# Side-chain replacements in a minibinder against molybdopterin-guanine dinucleotide biosynthesis protein B

The target is molybdopterin-guanine dinucleotide biosynthesis protein B from Pseudomonadota.

Target sequence: MRIFGLVGRSGAGKTTLLEKIVPILRERGRRVSTMKHTHHDFDIDRPGKDSHRHRAAGADQVMVVCGRRWALTTETPETAEPDIDALIGEMAPTDVLLIEGFHAHSHPKIEVHRPSLGHALMWRPGGDVVAVACDEPPIDAAAPTLDLNSPAAIVDFILDDARWDRASS

Starting minibinder sequence: DDILRVRVLDADGRRRYLAAEIAEDGIAIGREAPGPFRNAWQVDHEGDEPDAEGRIEAYVIYRGRLYRIVVDLRRVTFEARRVN

Co-folded model of the target and the binder:
């Protein structure tokens, strides 16, 4: 399984890039899953729906099922963050997992960057950001850069087995 | 113009604007300049807090090249150096 994070400053276009590369990965025969970490509380269901009422009543887990999909929600203890490796283990097997968030976890990350927004890079030498996907890619730079306007090139980077299939990573 | 512009917050939370011309060797030494600049790099975002010496390290892509920027909040100066 190939794991990559998408990171970037506010408004850089992480979700837009994800929406472009997922179809390309699928077209190349890869199963693709995504995971998003948020620091805000979230509800998958709307207030007043039966599943929301089950959770509000104190159910530890709620499963909602229809003919096309199912979803499972699990309440976590107030004082504990979920372990990302455990959460990955709960997912069905896939070829590529794209993660938005979990910045402290050591998985390789691609930073989405637009210099016109005026934010400094999240990239640092020796850090977990392994490439910068930029809409104005550098002519000559020490950081590996990708063309944000070429989603296929970004997919090629993600799928480069010679680069990512290392025993100790 | 190859003018690198930087914005930081000082200890009082006030915005300070610095600018420098980039030399042919890829080095810029910046000092405070009249602001505000609409095109200034923001070197005060979360995770880029000053060290014990009052310095902030940041990296930017400017006109297709990567620069390492070190801001000295005590002197209100910066040094930028092309990374290559």
């Amino acid at each position: 399984m190939r794991i990559f994070g998408l990171v970037g400053r506010s408004g850089a276009g992480k979700t837009t890039l994800l929406e472009k590369i997922v179809p390309i990965l699928r077209e190349r025969g890869r199963r693709v899953s995504t995971m998003k970490h948020t620091h805000h509380d979230f509800d998958i269901d709307r207030p007043g729906k039966d599943s929301h009422r089950h959770r509000a009543a104190g159910a530890d887990q709620v499963m909602v099922v229809c003919g096309r999909r199912w979803a499972l929600t699990t309440e976590t203890p107030e004082t504990a963050e979920p372990d990302i490796d455990a959460l990955i283990g709960e997912m069905a097997p896939t070829d590529v997992l794209l993660i938005e968030g979990f910045h402290a976890h050591s998985h390789p990350k691609i930073e989405v960057h637009r210099p016109s927004l005026g934010h400094a890079l999240m990239w640092r030498p020796g850090g977990d950001v392994v490439a910068v996907a930029c809409d104005e890619p550098p002519i000559d730079a020490a950081a590996p850069t990708l063309d944000l306007n070429s989603p296929a090139a970004i997919v090629d980077f993600i799928l480069d087995d010679a680069r990512w299939d290392r025993a100790s990573s | 113009d190859d003018i690198l512009r930087v914005r930081v917050l000082d200890a009082d939370g006030r915005r300070r604007y610095l600018a420098a011309e980039i030399a042919e060797d890829g080095i810029a030494i910046g000092r405070e300049a009249p602001g505000p600049f609409r095109n200034a790099w923001q070197v005060d975002h979360e995770g880029d807090e000053p060290d014990a010496e009052g310095r902030i390290e940041a990296y930017v892509i400017y006109r297709g090249r990567l620069y390492r920027i070190v801001v000295d909040l005590r002197r209100v100066t910066f040094e930028a150096r092309r990374v290559n």

However plausible they look, the structures and binding effects described here are computed, not measured.

## Binder loops beside target I139 and G118

The first candidate carries G64->R in a binder loop, where the glycine shares a backbone hydrogen bond with target I139. It scores above the starting design and becomes the current lead. R64 keeps that bond, rests against I139 and adds a hydrogen bond to the backbone of target P137, while binder I61 picks up target P115. Arginine probably helps because it offers both a long stem for packing and a tip that donates hydrogen bonds.

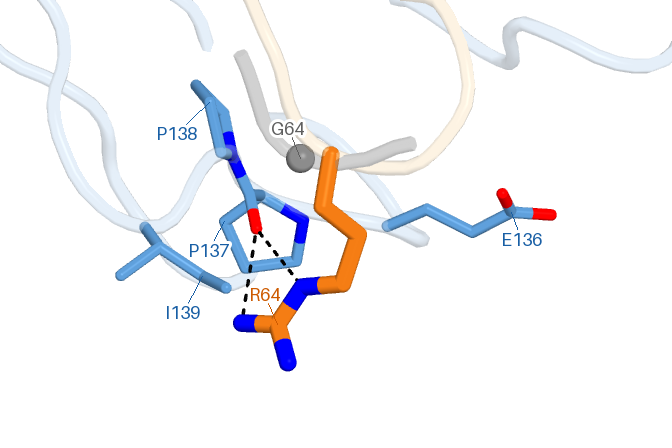
G64->R beside target E136, P137, P138 and I139, with the old side chain in gray, the new one in orange and target residues in blue. In every panel, a dashed line is a polar contact in that particular model; the discussion ignores those that don't recur across predictions.

Next, W41->R replaces a loop tryptophan that lies against target P115, G118 and H119. The candidate is a better predicted binder, so the replacement is kept. R41 touches only G118, but binder H45 now reaches target A120. Removing the bulky ring may let the rest of the loop settle, a reminder that touching more of the target is not always an advantage.

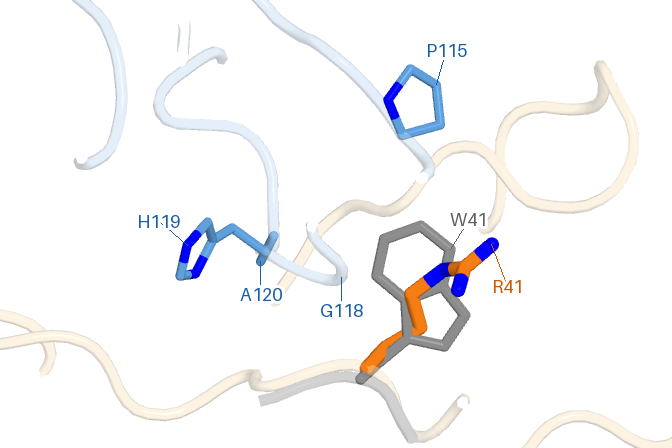
W41->R with target P115, G118, H119 and A120.

## Polar contacts with target R9, R124 and D140

D48->V changes a loop aspartate that forms salt bridges with target R9 and R124. This candidate scores far below the current lead, and no reliable bound arrangement emerges. Valine cannot pair with either arginine, so the likely cause is the loss of a negative charge at a positive patch.

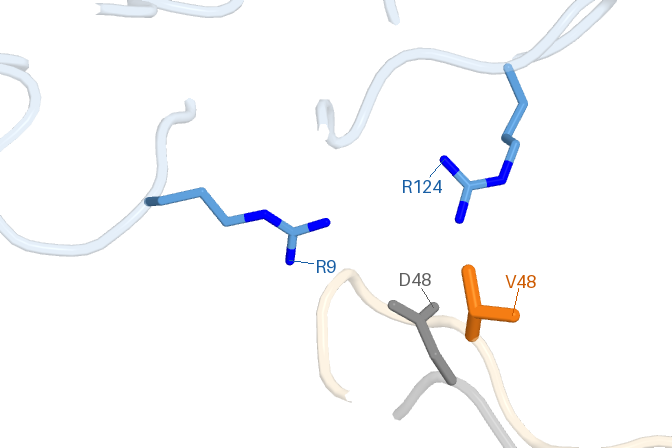
D48->V overlaid on the current lead's pose, with target R9 and R124.

At the binder's C terminus, N84->L replaces an asparagine that only grazes target D140, A141 and A142. The result is a far poorer predicted binder that cannot be placed on the target with confidence. Such faint contacts do not explain so large an effect.

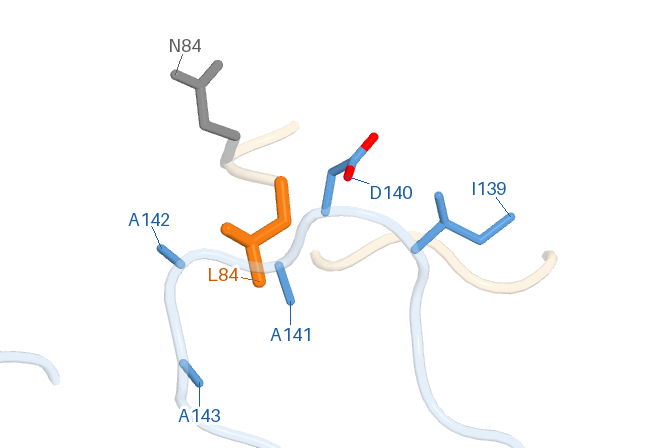
N84->L overlaid on the current lead's pose, near target I139 through A143.

## Around target L121 and the neighboring loops

I61->L alters a residue in the binder's fourth strand that nestles against target P115, L121 and P138. The candidate scores far below the current lead, and its docking is uncertain. Leucine matches isoleucine in size and is similarly hydrophobic, so shape probably matters here. Isoleucine branches next to the backbone, which suits a strand and puts its bulk in a different place.

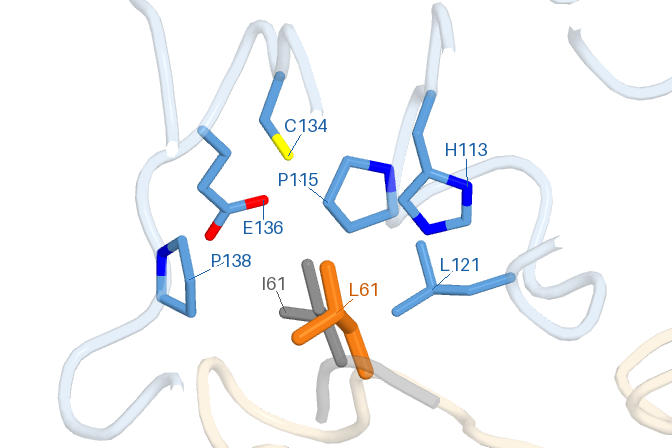
I61->L among target H113, P115, L121 and P138.

The next candidate combines R41->I with L66->I. In the current lead, R41 contacts target G118, and L66, in the fifth strand, contacts target W123. The pair scores above the current lead, and both replacements are carried forward alongside R64. I41 covers target G118 and H119, I66 trades W123 for target L121, P138 and A141, and binder I61 extends to target H113. Snugger nonpolar packing is a plausible reason, though neither replacement can be credited alone.

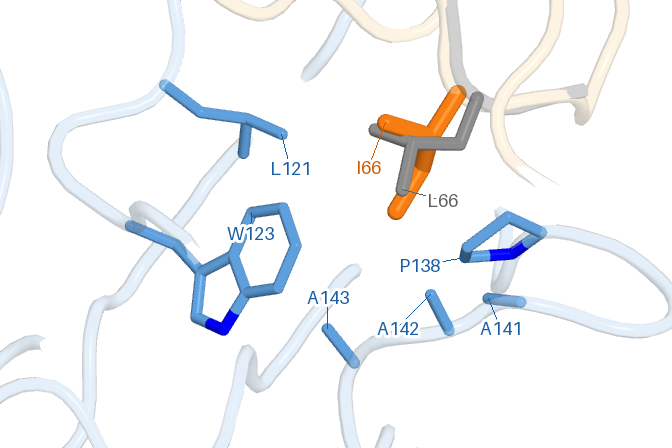
L66->I with target L121, W123, P138 and A141.

N84->L is now tried in this new background, where the asparagine hydrogen-bonds to the backbone of target D140 and leans on A142. It makes a far poorer predicted binder than the current lead. L84 finds no lasting partner and the binder shifts, separating its I41 from target G118, its H45 from A120 and its D48 from R9. Leucine fares badly in both backgrounds, which suggests that a polar end helps position the binder, although the hydrogen bond appears in only one of them.

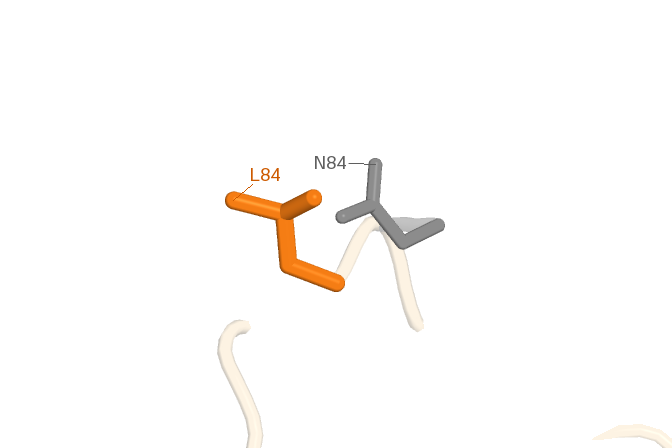
N84->L, with the current lead superimposed on the candidate's pose.

Another pair is I27->T and I61->A. I27, in the third strand, has no consistent contact with the target, whereas I61 sits among target H113, P115, L121 and P138. Together the replacements score far below the current lead. A61 reaches just L121 and I139. Binder R64 and I66 find new contacts, but binder I41, H45 and Y59 lose their packing with target G118, A120 and L121, respectively. Alanine may be too small to support the original arrangement, though an effect of T27 on the fold cannot be excluded.

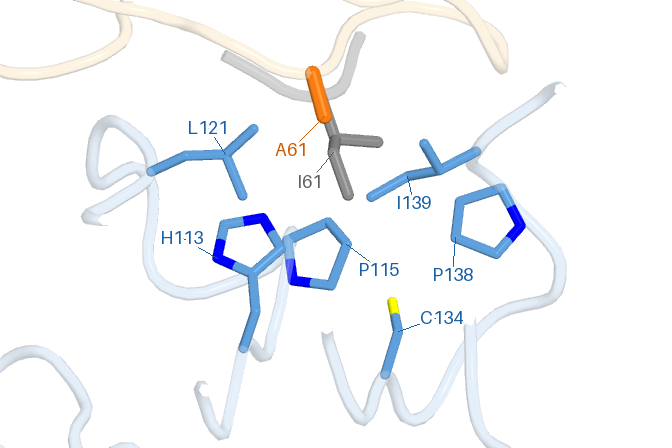
I61->A with target H113, P115, L121, P138 and I139.

## Along the target from H113 to P125

I41->L and H45->Y come together in the next candidate. I41 lies against target G118 and H119, while H45 contacts target R9, H119 and A120 and hydrogen-bonds to the A120 backbone. This is a far poorer predicted binder. L41 merely brushes G118, and Y45 has no stable hold on the target. Tyrosine may be too long to reproduce the histidine's hydrogen bond, but the two effects cannot be separated.

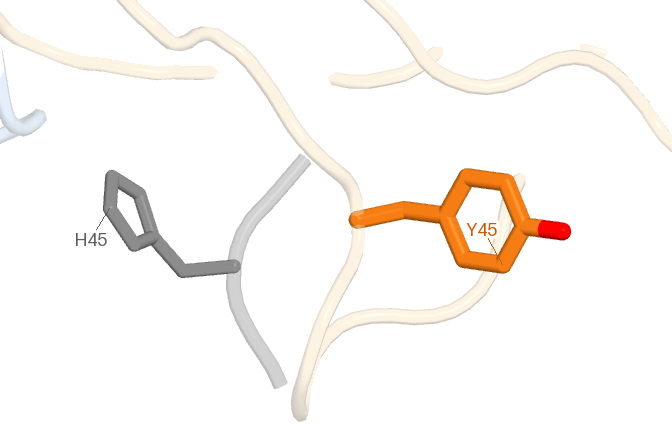
H45->Y, with the current lead superimposed on the candidate's pose.

I41->H changes only the isoleucine over target G118 and H119. The candidate scores below the current lead. H41 makes scant contact with G118, and binder I66 lets go of target A141. A flat, polar ring seems to fit this stretch less well than a compact aliphatic side chain.

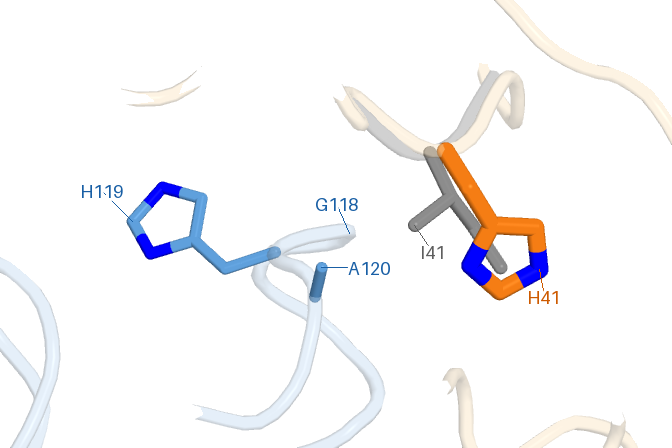
I41->H beside target G118, H119 and A120.

In the fourth strand, Y59->V replaces a tyrosine that pairs its backbone with target L121 and spreads across L121, W123, R124 and P125. It scores far below the current lead, with no dependable model of the complex. Valine suits a strand and could make the same backbone bond, so the broad ring is probably what is missed.

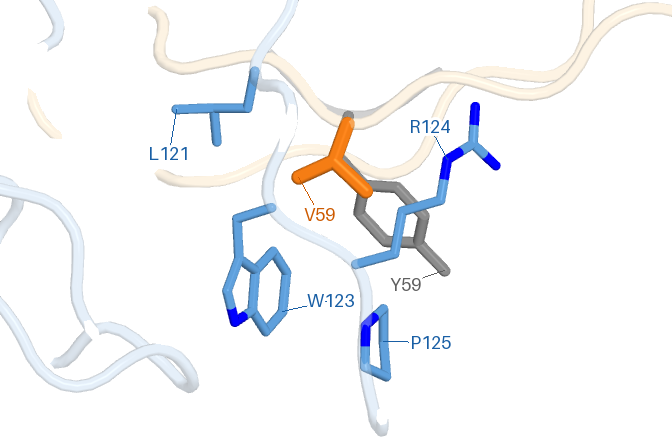
Y59->V overlaid on the current lead's pose, with target L121, W123, R124 and P125.

One position along, V60->G removes a side chain that rests on target A120. A far poorer predicted binder results. G60 only skims target L121. Binder I41 slides from target G118 and H119 to A120, binder Q42 gains contacts with target L117 and G118, and binder H45 loses its hydrogen bond to A120. Glycine likely both leaves a gap and loosens the strand.

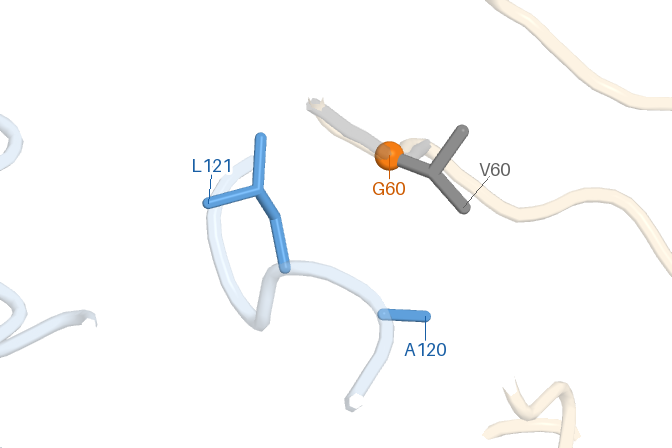
V60->G with target A120 and L121.

I61->H returns to the isoleucine that meets target H113, P115, L121 and P138. This candidate scores far below the current lead and has no well-defined position on the target. A polar ring is probably ill suited to this largely nonpolar site. Taken with the leucine result, it suggests that both shape and hydrophobicity count.

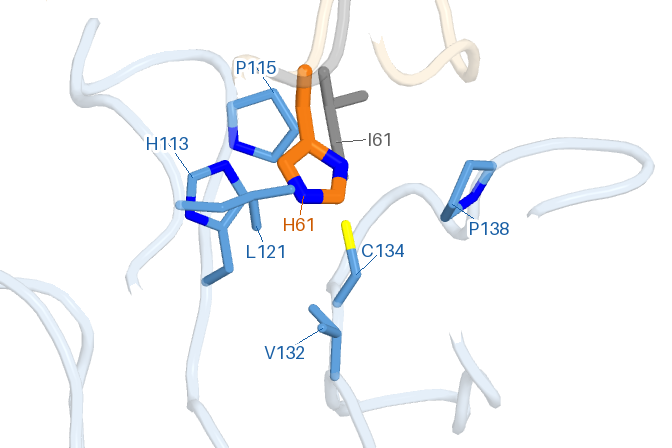
I61->H overlaid on the current lead's pose, among target H113, P115, L121, V132, C134 and P138.

I41->W puts the starting tryptophan back in place of the isoleucine contacting target G118 and H119. The candidate is a poorer predicted binder than the current lead. W41 keeps those contacts and adds target P115, but binder I66 parts from target L121 and A141. As in the earlier comparison with arginine, the large ring appears to gain local contact at a cost elsewhere.

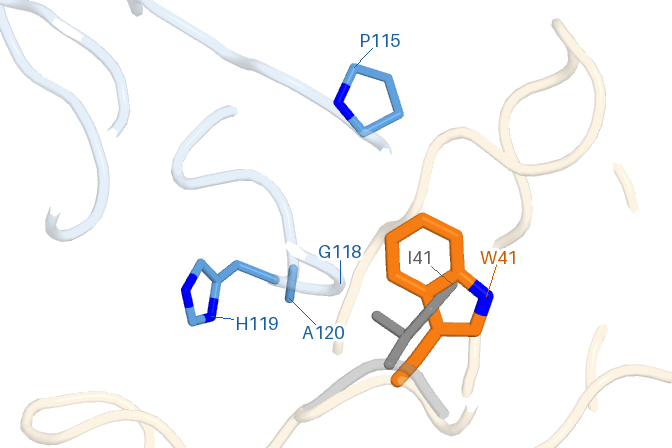
I41->W with target P115, G118, H119 and A120.

Y59->M substitutes a flexible chain for the ring lying across target L121, W123, R124 and P125. It scores far below the current lead, and no trustworthy placement is found. Since neither valine nor methionine stands in for tyrosine, hydrophobicity alone seems insufficient, and a flat aromatic surface may be needed.

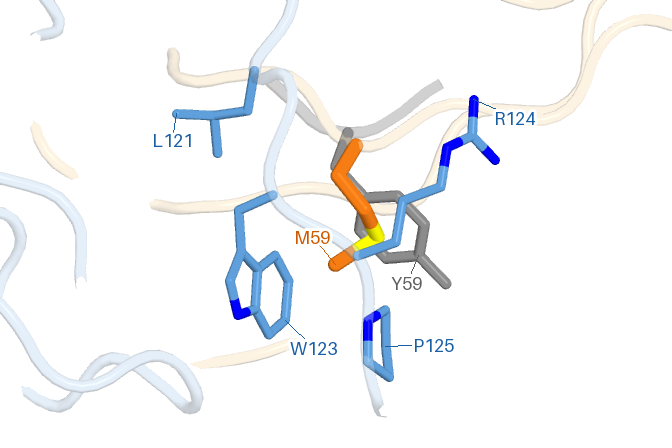
Y59->M overlaid on the current lead's pose, with target L121, W123, R124 and P125.

A40->L enlarges a loop alanine that hardly reaches target G118. This candidate is a poorer predicted binder. L40 stays just as marginal. New hydrogen bonds link binder Q42, E46 and I66 to target L117, R9 and D140, respectively, but binder I41 leaves G118 and H119, and Q42 loses its backbone pairing with target A120. The extra bulk probably displaces the loop without adding useful packing.

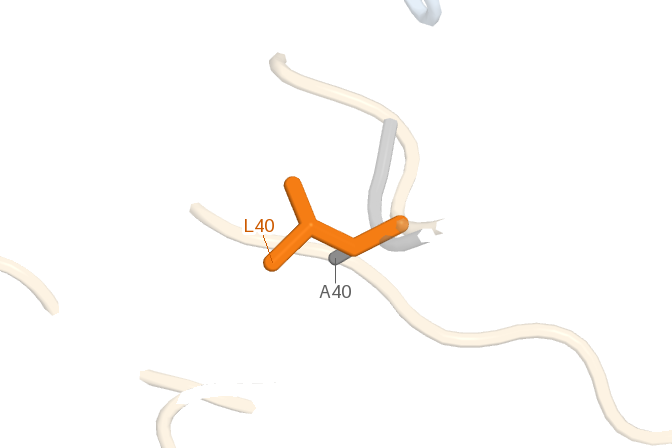
A close-up of A40->L in the binder loop.

## The whole interface

The best design carries G64->R, W41->I (by way of arginine) and L66->I. It scores far above the starting design, and its interface is predicted with confidence.

Final sequence: DDILRVRVLDADGRRRYLAAEIAEDGIAIGREAPGPFRNAIQVDHEGDEPDAEGRIEAYVIYRRRIYRIVVDLRRVTFEARRVN

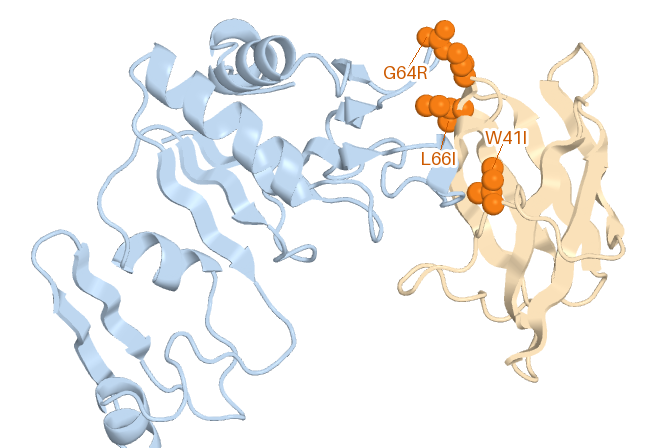
The final complex, with the target in pale blue, the binder in pale orange and side chains that differ from the start as orange spheres.

The predictions favor a binder strand laid against target A120 and L121. It carries an aromatic Y59 reaching target W123, R124 and P125, a small branched V60 on A120, and an isoleucine at 61 among target H113, P115, L121 and P138. Compact hydrophobic residues flank this core in the best design. I41 is preferred to histidine or tryptophan over target G118 and H119, and I66, never tested alone, meets target L121, P138 and A141.

Around the core, the predictions favor polar residues: an acidic D48 for target R9 and R124, a long hydrogen-bond donor in R64 for the backbone of target P137, and N84 near target D140. The final model also shows hydrogen bonds from binder Q42 and H45 to the target backbone, and salt bridges from binder E57 to target R124 and binder R65 to target D140, though no candidate isolates their value.

The changes to avoid, on these predictions, are removing the ring at 59, placing glycine at 60, reshaping 61, making 48 or 84 hydrophobic, and crowding the loop with leucine at 40 or tryptophan at 41.